Q: A tyrosine sits on a loop of the target, beside a hydrophobic patch of strands and helix. What is this protein, and what is set against it?

A: It is a bacterial ACB domain-containing protein, or possibly one domain of it, paired with a 71-residue helical minibinder. Every structure and binding outcome here is computed, not measured.

Q: So these are the starting sequences.

Target: MQKYIEKLKKLDEKSSEELISNGSEEHAIALINRLLINAKENVNIISSKLSLYNNSLVIGALKTALKNNVSIKLLLDDYADSGIDKGNEFLKICKENTGCNVKTYKQQLNAHIITRDGKAFRYCEKLGSNTAVASFNYPSVVKNADDKVFGKDSIFSNASNFCLS

Binder: SVEDAISLLFEFLKSGIDKDIDPEEIRAALDEQFDRFTGGADDSETFRRYYRRAELLINFYAFLNRLSERQ

Predicted complex (target, then binder):
Amino acid sequence: MQKYIEKLKKLDEKSSEELISNGSEEHAIALINRLLINAKENVNIISSKLSLYNNSLVIGALKTALKNNVSIKLLLDDYADSGIDKGNEFLKICKENTGCNVKTYKQQLNAHIITRDGKAFRYCEKLGSNTAVASFNYPSVVKNADDKVFGKDSIFSNASNFCLS
Amino acid sequence: SVEDAISLLFEFLKSGIDKDIDPEEIRAALDEQFDRFTGGADDSETFRRYYRRAELLINFYAFLNRLSERQ
């Protein structure tokens, strides 16, 4: 675990193009934390449950990003059926902060995505896997994802504003 | 070396994606070239792990293409 965390830090600091994977929940959390803790401009997220985000490590990184005026977009897909925990603290912080724009989407997108600063990403196929691929430096694919999901005339622009009940 | 094979694999992927080649054509080409990337080595486990990262990247690219087709 410690070796994996140190590897992520080095690759991120060097803006390495290297493809990275994770095969465990603990590795996934470390990777998501690294993407958030080093965010400078924006973070864009697709998730249905935020299960990998609802822990003290990732929540701490979220708070740091918000203190640094990082803009955050969060798309909660399959919202009516996802079973997202109403007490999810990551979500509560996003709702309470003007630096976050949270929207819901009825359809299931079958993807867990986090992008950072137009440059870094993590992609996981949604069904039954914590296995993902990531890179700290792949601007063309990140721009493609950001434009299609979060840009003008995108899924996000047509999504519903989040309302906690 | 394994590092050289990984570099060749990644450059091959980037070339296909940058040229906007169909994801299934990229996948088929990688599958055909697997032995070339491994150099025929008996110990392909390390390279097979990295090859799976390539397949996941193709899946991401395919996902993004499907979003474009929702017109």

What does Lys14Trp/Arg53Leu/Leu64Trp do to the binder?

A: It underperforms badly in silico, with no reliable placement. It gives up Lys14's salt bridge to target Glu17 and Arg53's hydrogen bonds to target Leu19 and Ser21, though no single mutation can be blamed.

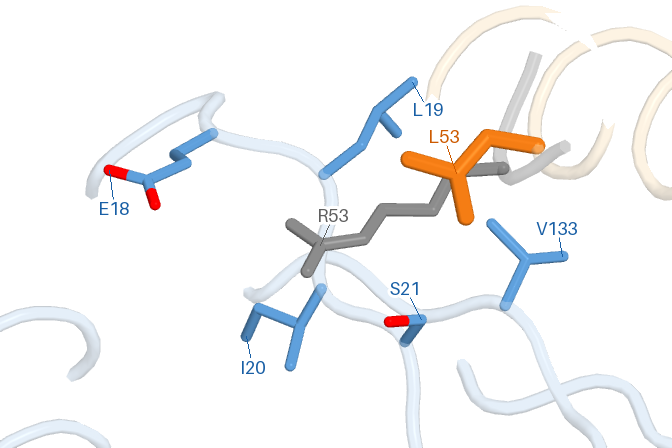
Arg53Leu near target Leu19, Ile20 and Ser21, with the old side chain gray, the new one orange and target residues blue. Throughout, dashed lines are the polar contacts of just the one model drawn; some don't hold up in repeat predictions, and the text doesn't count them.

Q: And Phe10Trp/Phe60Leu/Leu64Trp?

A: It comes out far behind in the prediction. Trp64 reaches target Ile46, Ile113 and Val149, but Leu60 loses target Ala145, and Trp10 loses target Glu17 and Tyr138. Added bulk in one place apparently cannot offset losses elsewhere.

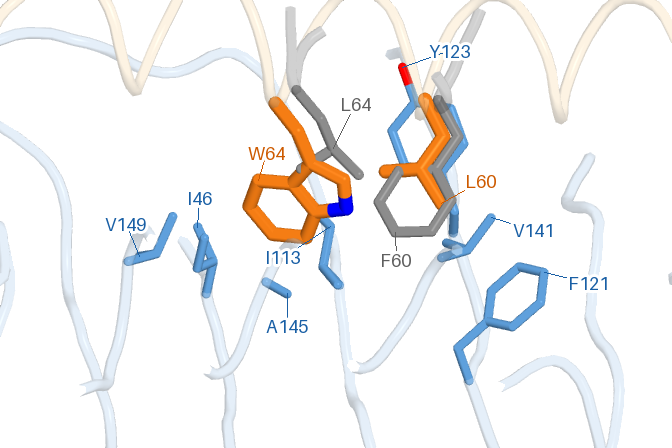
Leu64Trp and Phe60Leu with target Ile46, Ile113, Phe121 and Ala145.

Q: How does Lys14Glu/Leu56Phe/Asn59Gln fare?

A: The modelled interface deteriorates. The binder shifts, with Phe56 settling against target Phe121, Tyr138 and Val141. Glu14 trades the salt bridge for a hydrogen bond to target Tyr138, and the longer Gln59 loses the hydrogen bond to target Glu125.

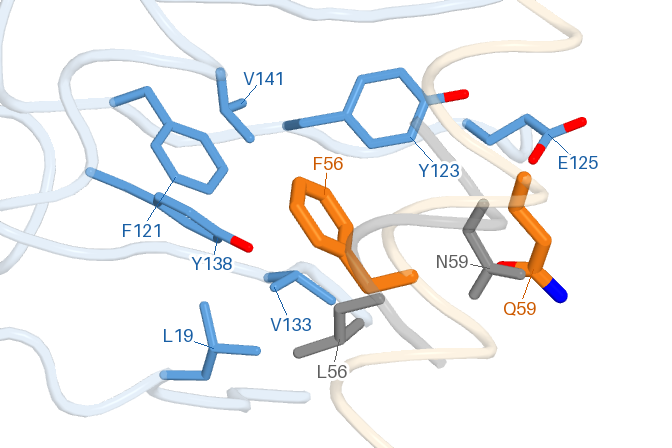
Leu56Phe and Asn59Gln near target Phe121, Glu125 and Tyr138, with the old binder laid onto the new pose.

Q: What about Leu64Arg/Leu67Met/Arg70Asn, all in the third helix?

A: They are expected to hurt greatly. Met67 adds contact with target Leu109 and Val149, but Asn70 drops the hydrogen bond to target Gln107. Arg64 lies against target Lys148, where like charges may repel.

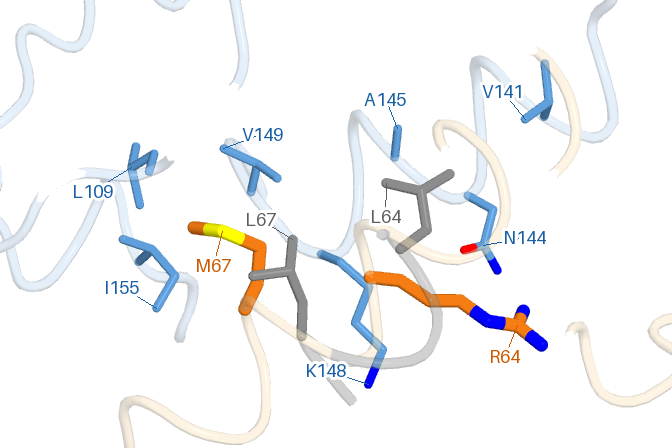
Leu64Arg and Leu67Met with target Leu109, Lys148, Val149 and Ile155.

Q: Leu57Glu/Phe60Leu/Leu67Val?

A: This is predicted to destabilize the complex severely, leaving no dependable pose. Leu57 normally rests on target Leu19 and Tyr138, probably a poor place for a charge, and the other mutations shrink hydrophobic side chains.

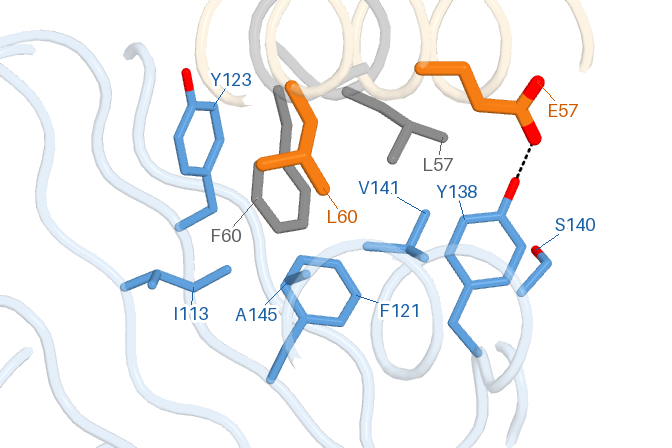
Phe60Leu and Leu57Glu with target Ile113, Phe121, Tyr123 and Tyr138.

Q: What happens with Phe10His/Lys14Arg/Asp18Pro in the first helix?

A: The design falls far behind in the prediction. Arg14 keeps the salt bridge, but His10 only grazes target Glu17 and Tyr138, which Phe10 covers. Pro18 lacks a backbone NH and may disturb the helix.

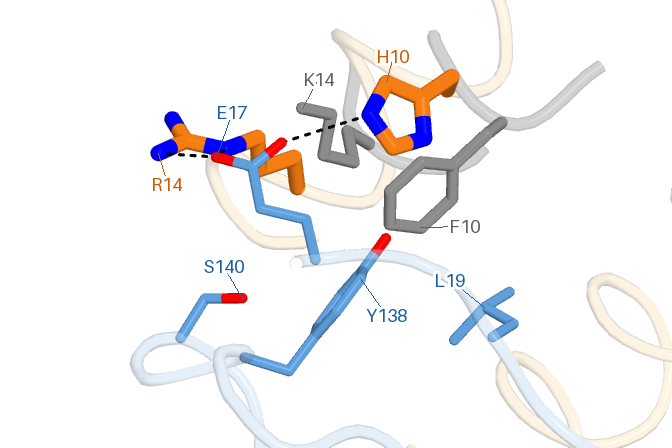
Lys14Arg and Phe10His with target Glu17, Leu19, Tyr138 and Ser140.

Q: And Lys14Glu/Leu64Asp/Ser68Met?

A: The modelled interface deteriorates sharply. The binder moves, and the salt bridge to target Glu17 disappears. Asp64 leaves target Asn144 and Ala145, while Met68 swaps a hydrogen bond to target Lys148 for contact with target Tyr105 and Ile155.

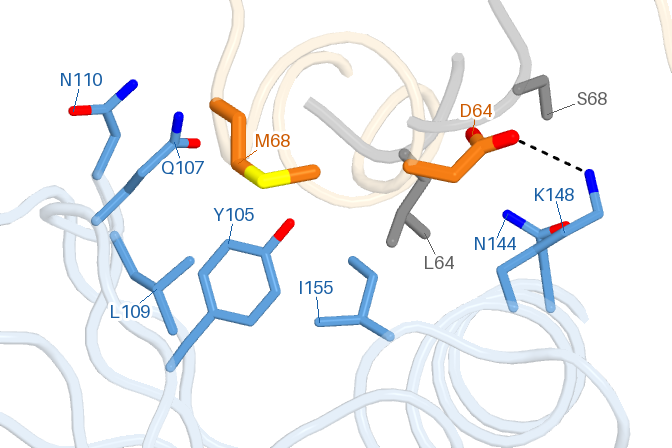
Leu64Asp and Ser68Met with target Tyr105, Asn144, Lys148 and Ile155.

Q: How about Leu56Glu/Leu57Ala/Phe63Leu?

A: It underperforms by a wide margin in silico. Glu56 loses target Ala132, Ala57 hardly reaches target Leu19, and Leu63 gives up target Leu109, Ala111 and Ile113 for Tyr123. The hydrophobic face is probably left underfilled.

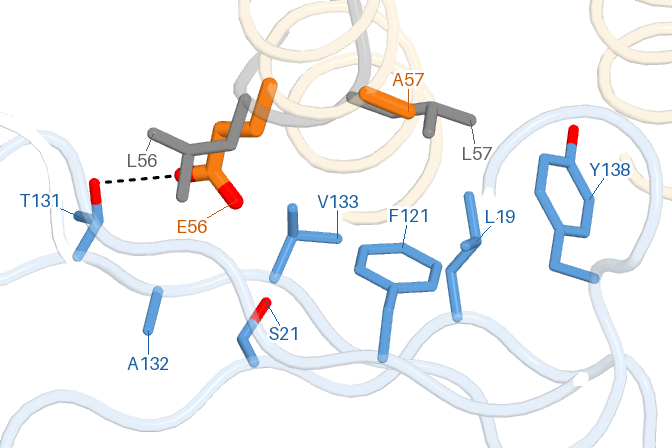
Leu56Glu and Leu57Ala with target Leu19, Ala132, Val133 and Tyr138.

Q: What does Ala54Val/Asn59Leu/Leu67Gln bring?

A: It is expected to hurt substantially. Val54 finds no lasting partner, and Leu59 cannot hydrogen-bond to target Glu125. Gln67 still meets target Ile155, but a polar amide likely suits it less than leucine does.

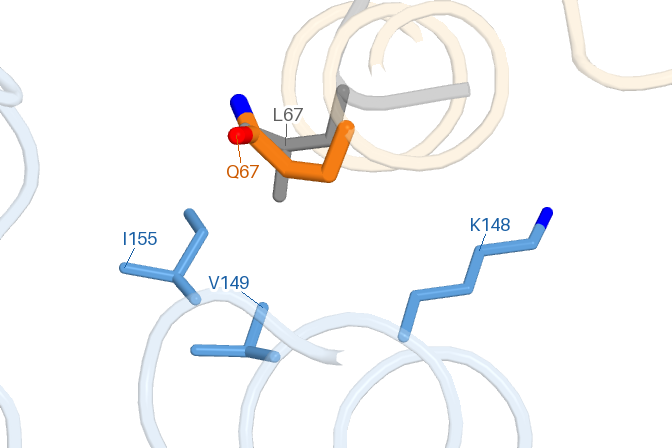
Leu67Gln with target Lys148, Val149 and Ile155.

Q: And Leu13Phe/Tyr50Phe/Phe60Ser?

A: The prediction puts it far behind. Phe13 gains target Tyr138, and Phe50 stays off the interface. Where Phe60 spans target Ile113, Phe121, Tyr123, Val141 and Ala145, serine keeps only Tyr123, presumably leaving a cavity.

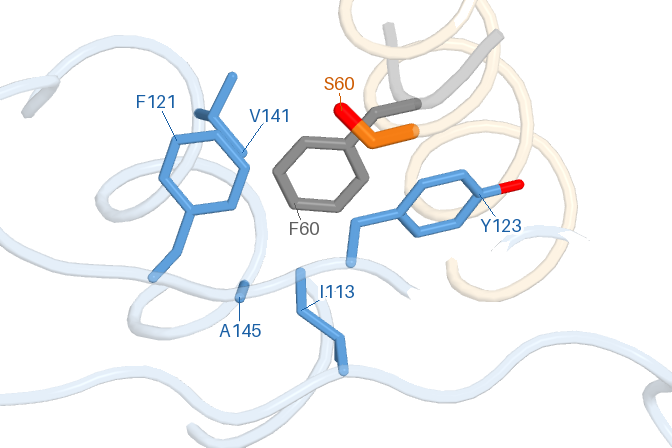
Phe60Ser with target Ile113, Phe121, Tyr123, Val141 and Ala145.

Q: Leu13Tyr/Leu64Phe/Arg70Lys?

A: It is predicted to destabilize the complex strongly, and no trustworthy pose emerges. A ring at 64 may crowd the target helix bearing Asn144 and Ala145, but there are no contacts to confirm that. The starting design remains the incumbent.

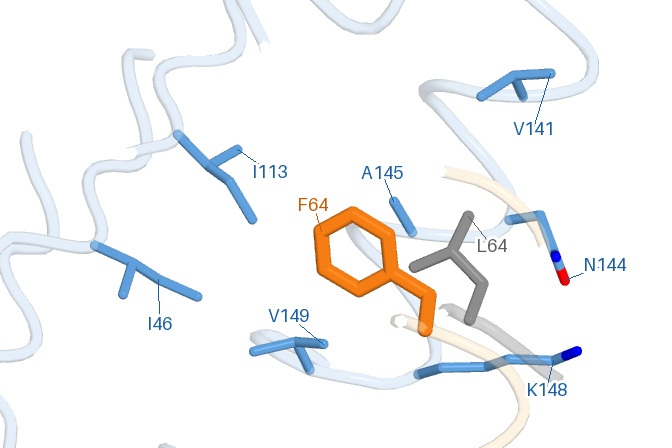
Leu64Phe with target Asn144, Ala145, Lys148 and Val149.

Q: What about Leu56Arg/Leu64Ala/Arg70Glu?

A: It outperforms the incumbent in silico and replaces it. Arg56 keeps target Val133 and exchanges Ala132 for Thr131, Ala64 rests on target Ala145, and Glu70 only skims the surface. Binder Ile17 gains target Ser140 and Val141, and binder Asp20 forms a salt bridge with target Lys148. A small residue at 64 may let the helices settle better, though the mutations share the credit.

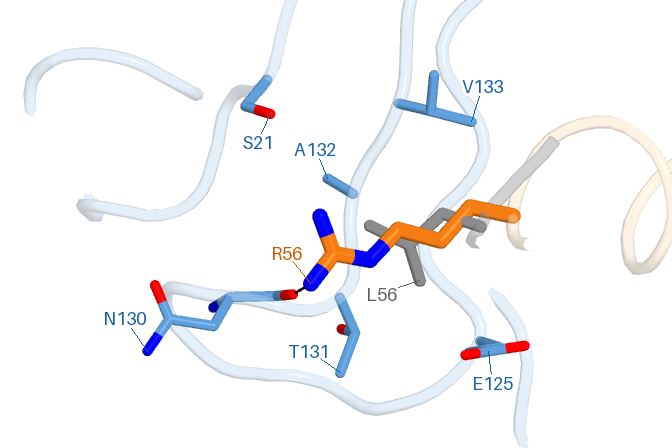
Leu56Arg with target Glu125, Thr131, Ala132 and Val133.

Q: From that incumbent, what does Asp18Thr/Leu57Ile/Tyr61Phe do?

A: It comes out about level in the prediction, so the incumbent stays. Ile57 keeps leucine's partners and adds target Val133, Phe61 meets target Asn144 as tyrosine does, and Thr18 remains peripheral. These conservative swaps seem tolerated.

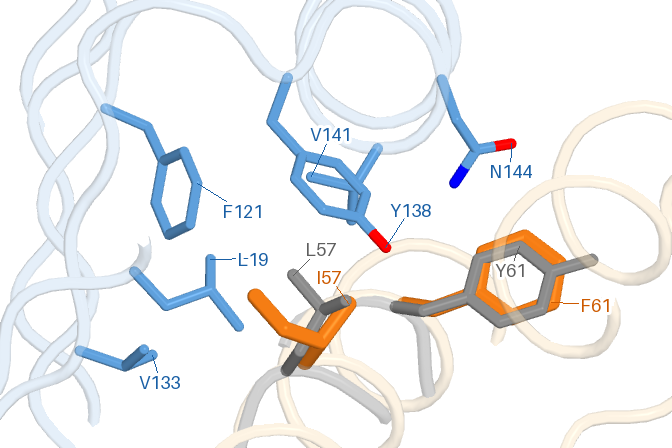
Leu57Ile and Tyr61Phe with target Leu19, Phe121, Val133 and Asn144.

Q: And Asp18Gln/Phe60Pro/Tyr61Glu?

A: It underperforms heavily in silico, without a credible placement. Proline removes the ring from the central hydrophobic patch and probably distorts the third helix, while Glu61 removes the ring lying on target Asn144.

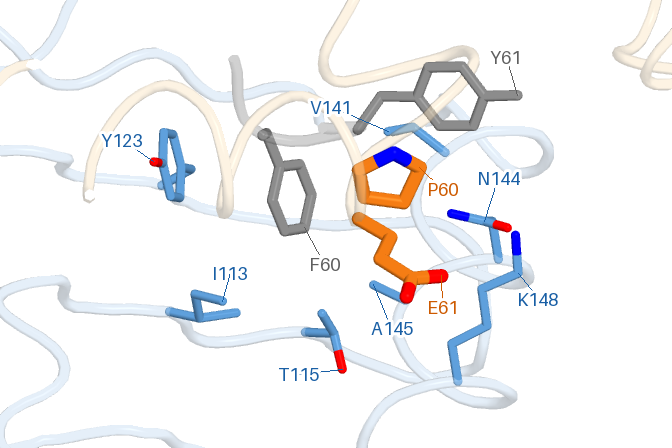
Phe60Pro and Tyr61Glu near target Ile113, Tyr123 and Asn144, with the variant laid onto the earlier design's pose.

Q: How does Leu13Gln/Asn59His/Gln71Asn compare?

A: The modelled interface deteriorates markedly, even though His59 keeps the hydrogen bond to target Glu125 and Asn71 bonds to target Asp153 and Asn158. The cost may lie in the first helix, where Gln13 makes no stable contact, Lys14 loses its salt bridge and Ile17 leaves target Ser140 and Val141.

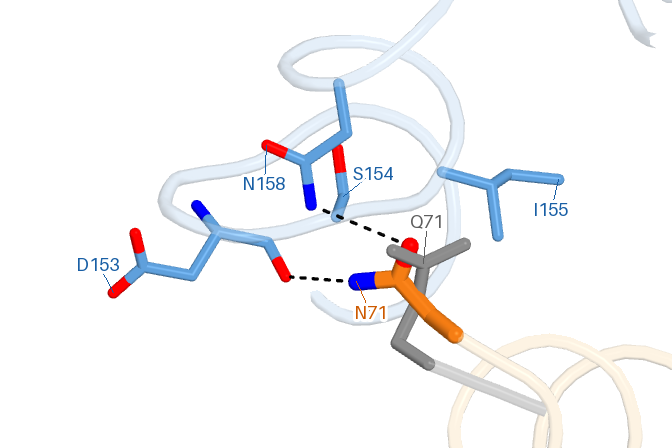
Gln71Asn with target Asp153, Ser154, Ile155 and Asn158.

Q: Arg53Phe/Leu57Phe/Glu70Asp?

A: These are expected to hurt considerably. Asp70 gains a hydrogen bond to target Tyr105, and Phe57 exchanges target Val141 for Val133. Phe53 still touches target Leu19 and Ser21 but cannot make arginine's hydrogen bonds to them, a plausible cost.

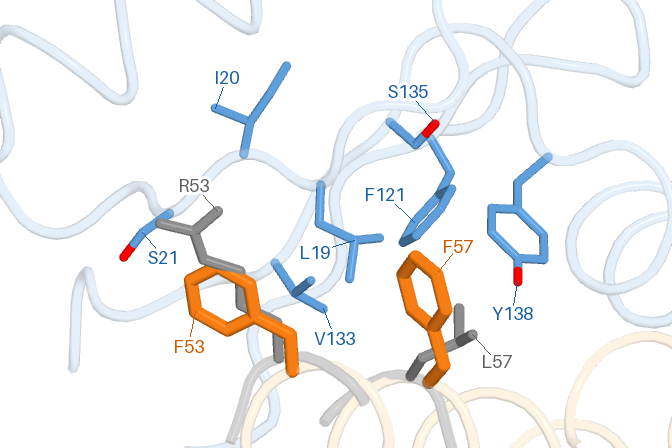
Leu57Phe and Arg53Phe with target Leu19, Ser21, Phe121 and Val133.

Q: What happens with Phe10Asp/Lys19Gln/Asn65Thr?

A: The modelled interface improves, and this becomes the incumbent. Phe10 touches only target Leu19 in the previous incumbent, whereas Asp10 hydrogen-bonds to target Tyr138, despite the like charge of target Glu17 nearby. Gln19 stays off the interface. Thr65 keeps the hydrogen bond to target Lys148 but loses the one to target Asn144, which binder Asp20 now supplies. The individual contributions cannot be separated.

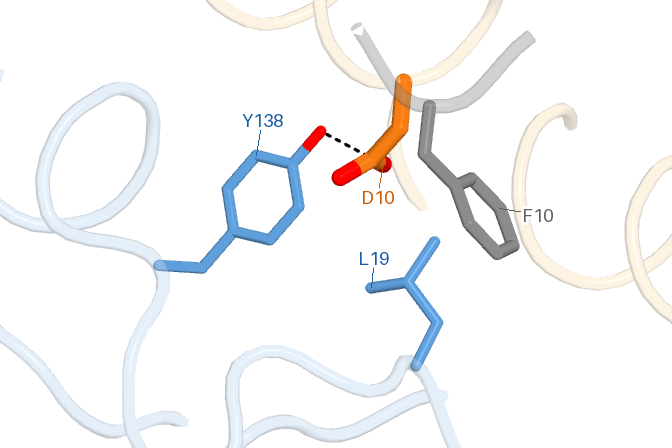
Phe10Asp with target Leu19 and Tyr138.

Q: And Asp18Ser/Ala54Pro/Leu57Glu?

A: This is predicted to destabilize the complex greatly, and no convincing pose results. Pro54 may kink the third helix, and Glu57 would put a charge against target Leu19, Phe121, Tyr138 and Val141.

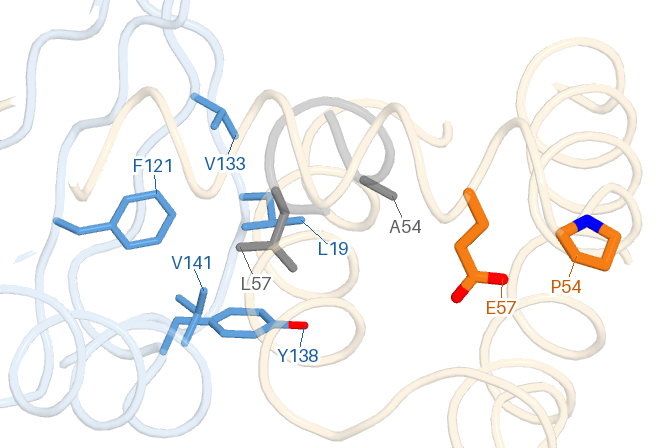
Leu57Glu and Ala54Pro near target Leu19, Phe121 and Tyr138, with the variant laid onto the earlier design's pose.

Q: Which design is best overall?

A: The one carrying Leu56Arg/Leu64Ala/Arg70Glu and Phe10Asp/Lys19Gln/Asn65Thr. It comes out far ahead of the start in the prediction, with a confidently modelled interface.

Its sequence: SVEDAISLLDEFLKSGIDQDIDPEEIRAALDEQFDRFTGGADDSETFRRYYRRAERLINFYAFATRLSEEQ

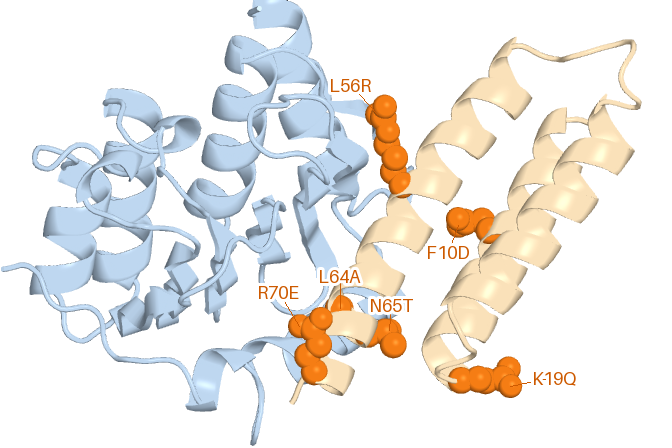
The whole final complex, with the target pale blue, the binder pale orange and side chains that differ from the start as orange spheres.

Q: What does this target want from a binder?

A: The predictions favor a hydrophobic face on the third helix: leucine or isoleucine at 57, phenylalanine at 60 and 63, and leucine at 67, covering the target from Leu19 across Phe121 and Ile113 to Ile155. Position 64 appears to suit alanine, and arginine fits at 56.

Around that core they favor polar partners: binder Arg53 for target Leu19's backbone and Ser21, Asn59 for target Glu125, Lys14 for target Glu17, Asp10 for target Tyr138, and Asp20 and Thr65 for target Lys148. Binder Ile17 adds packing on the target helix at Val141.

They disfavor designs that shrink Phe60 or Phe63, put a charge at 57, place a bulky or charged residue at 64, make 53 hydrophobic or introduce proline into a helix. Since the mutations come in groups, each preference is an inference.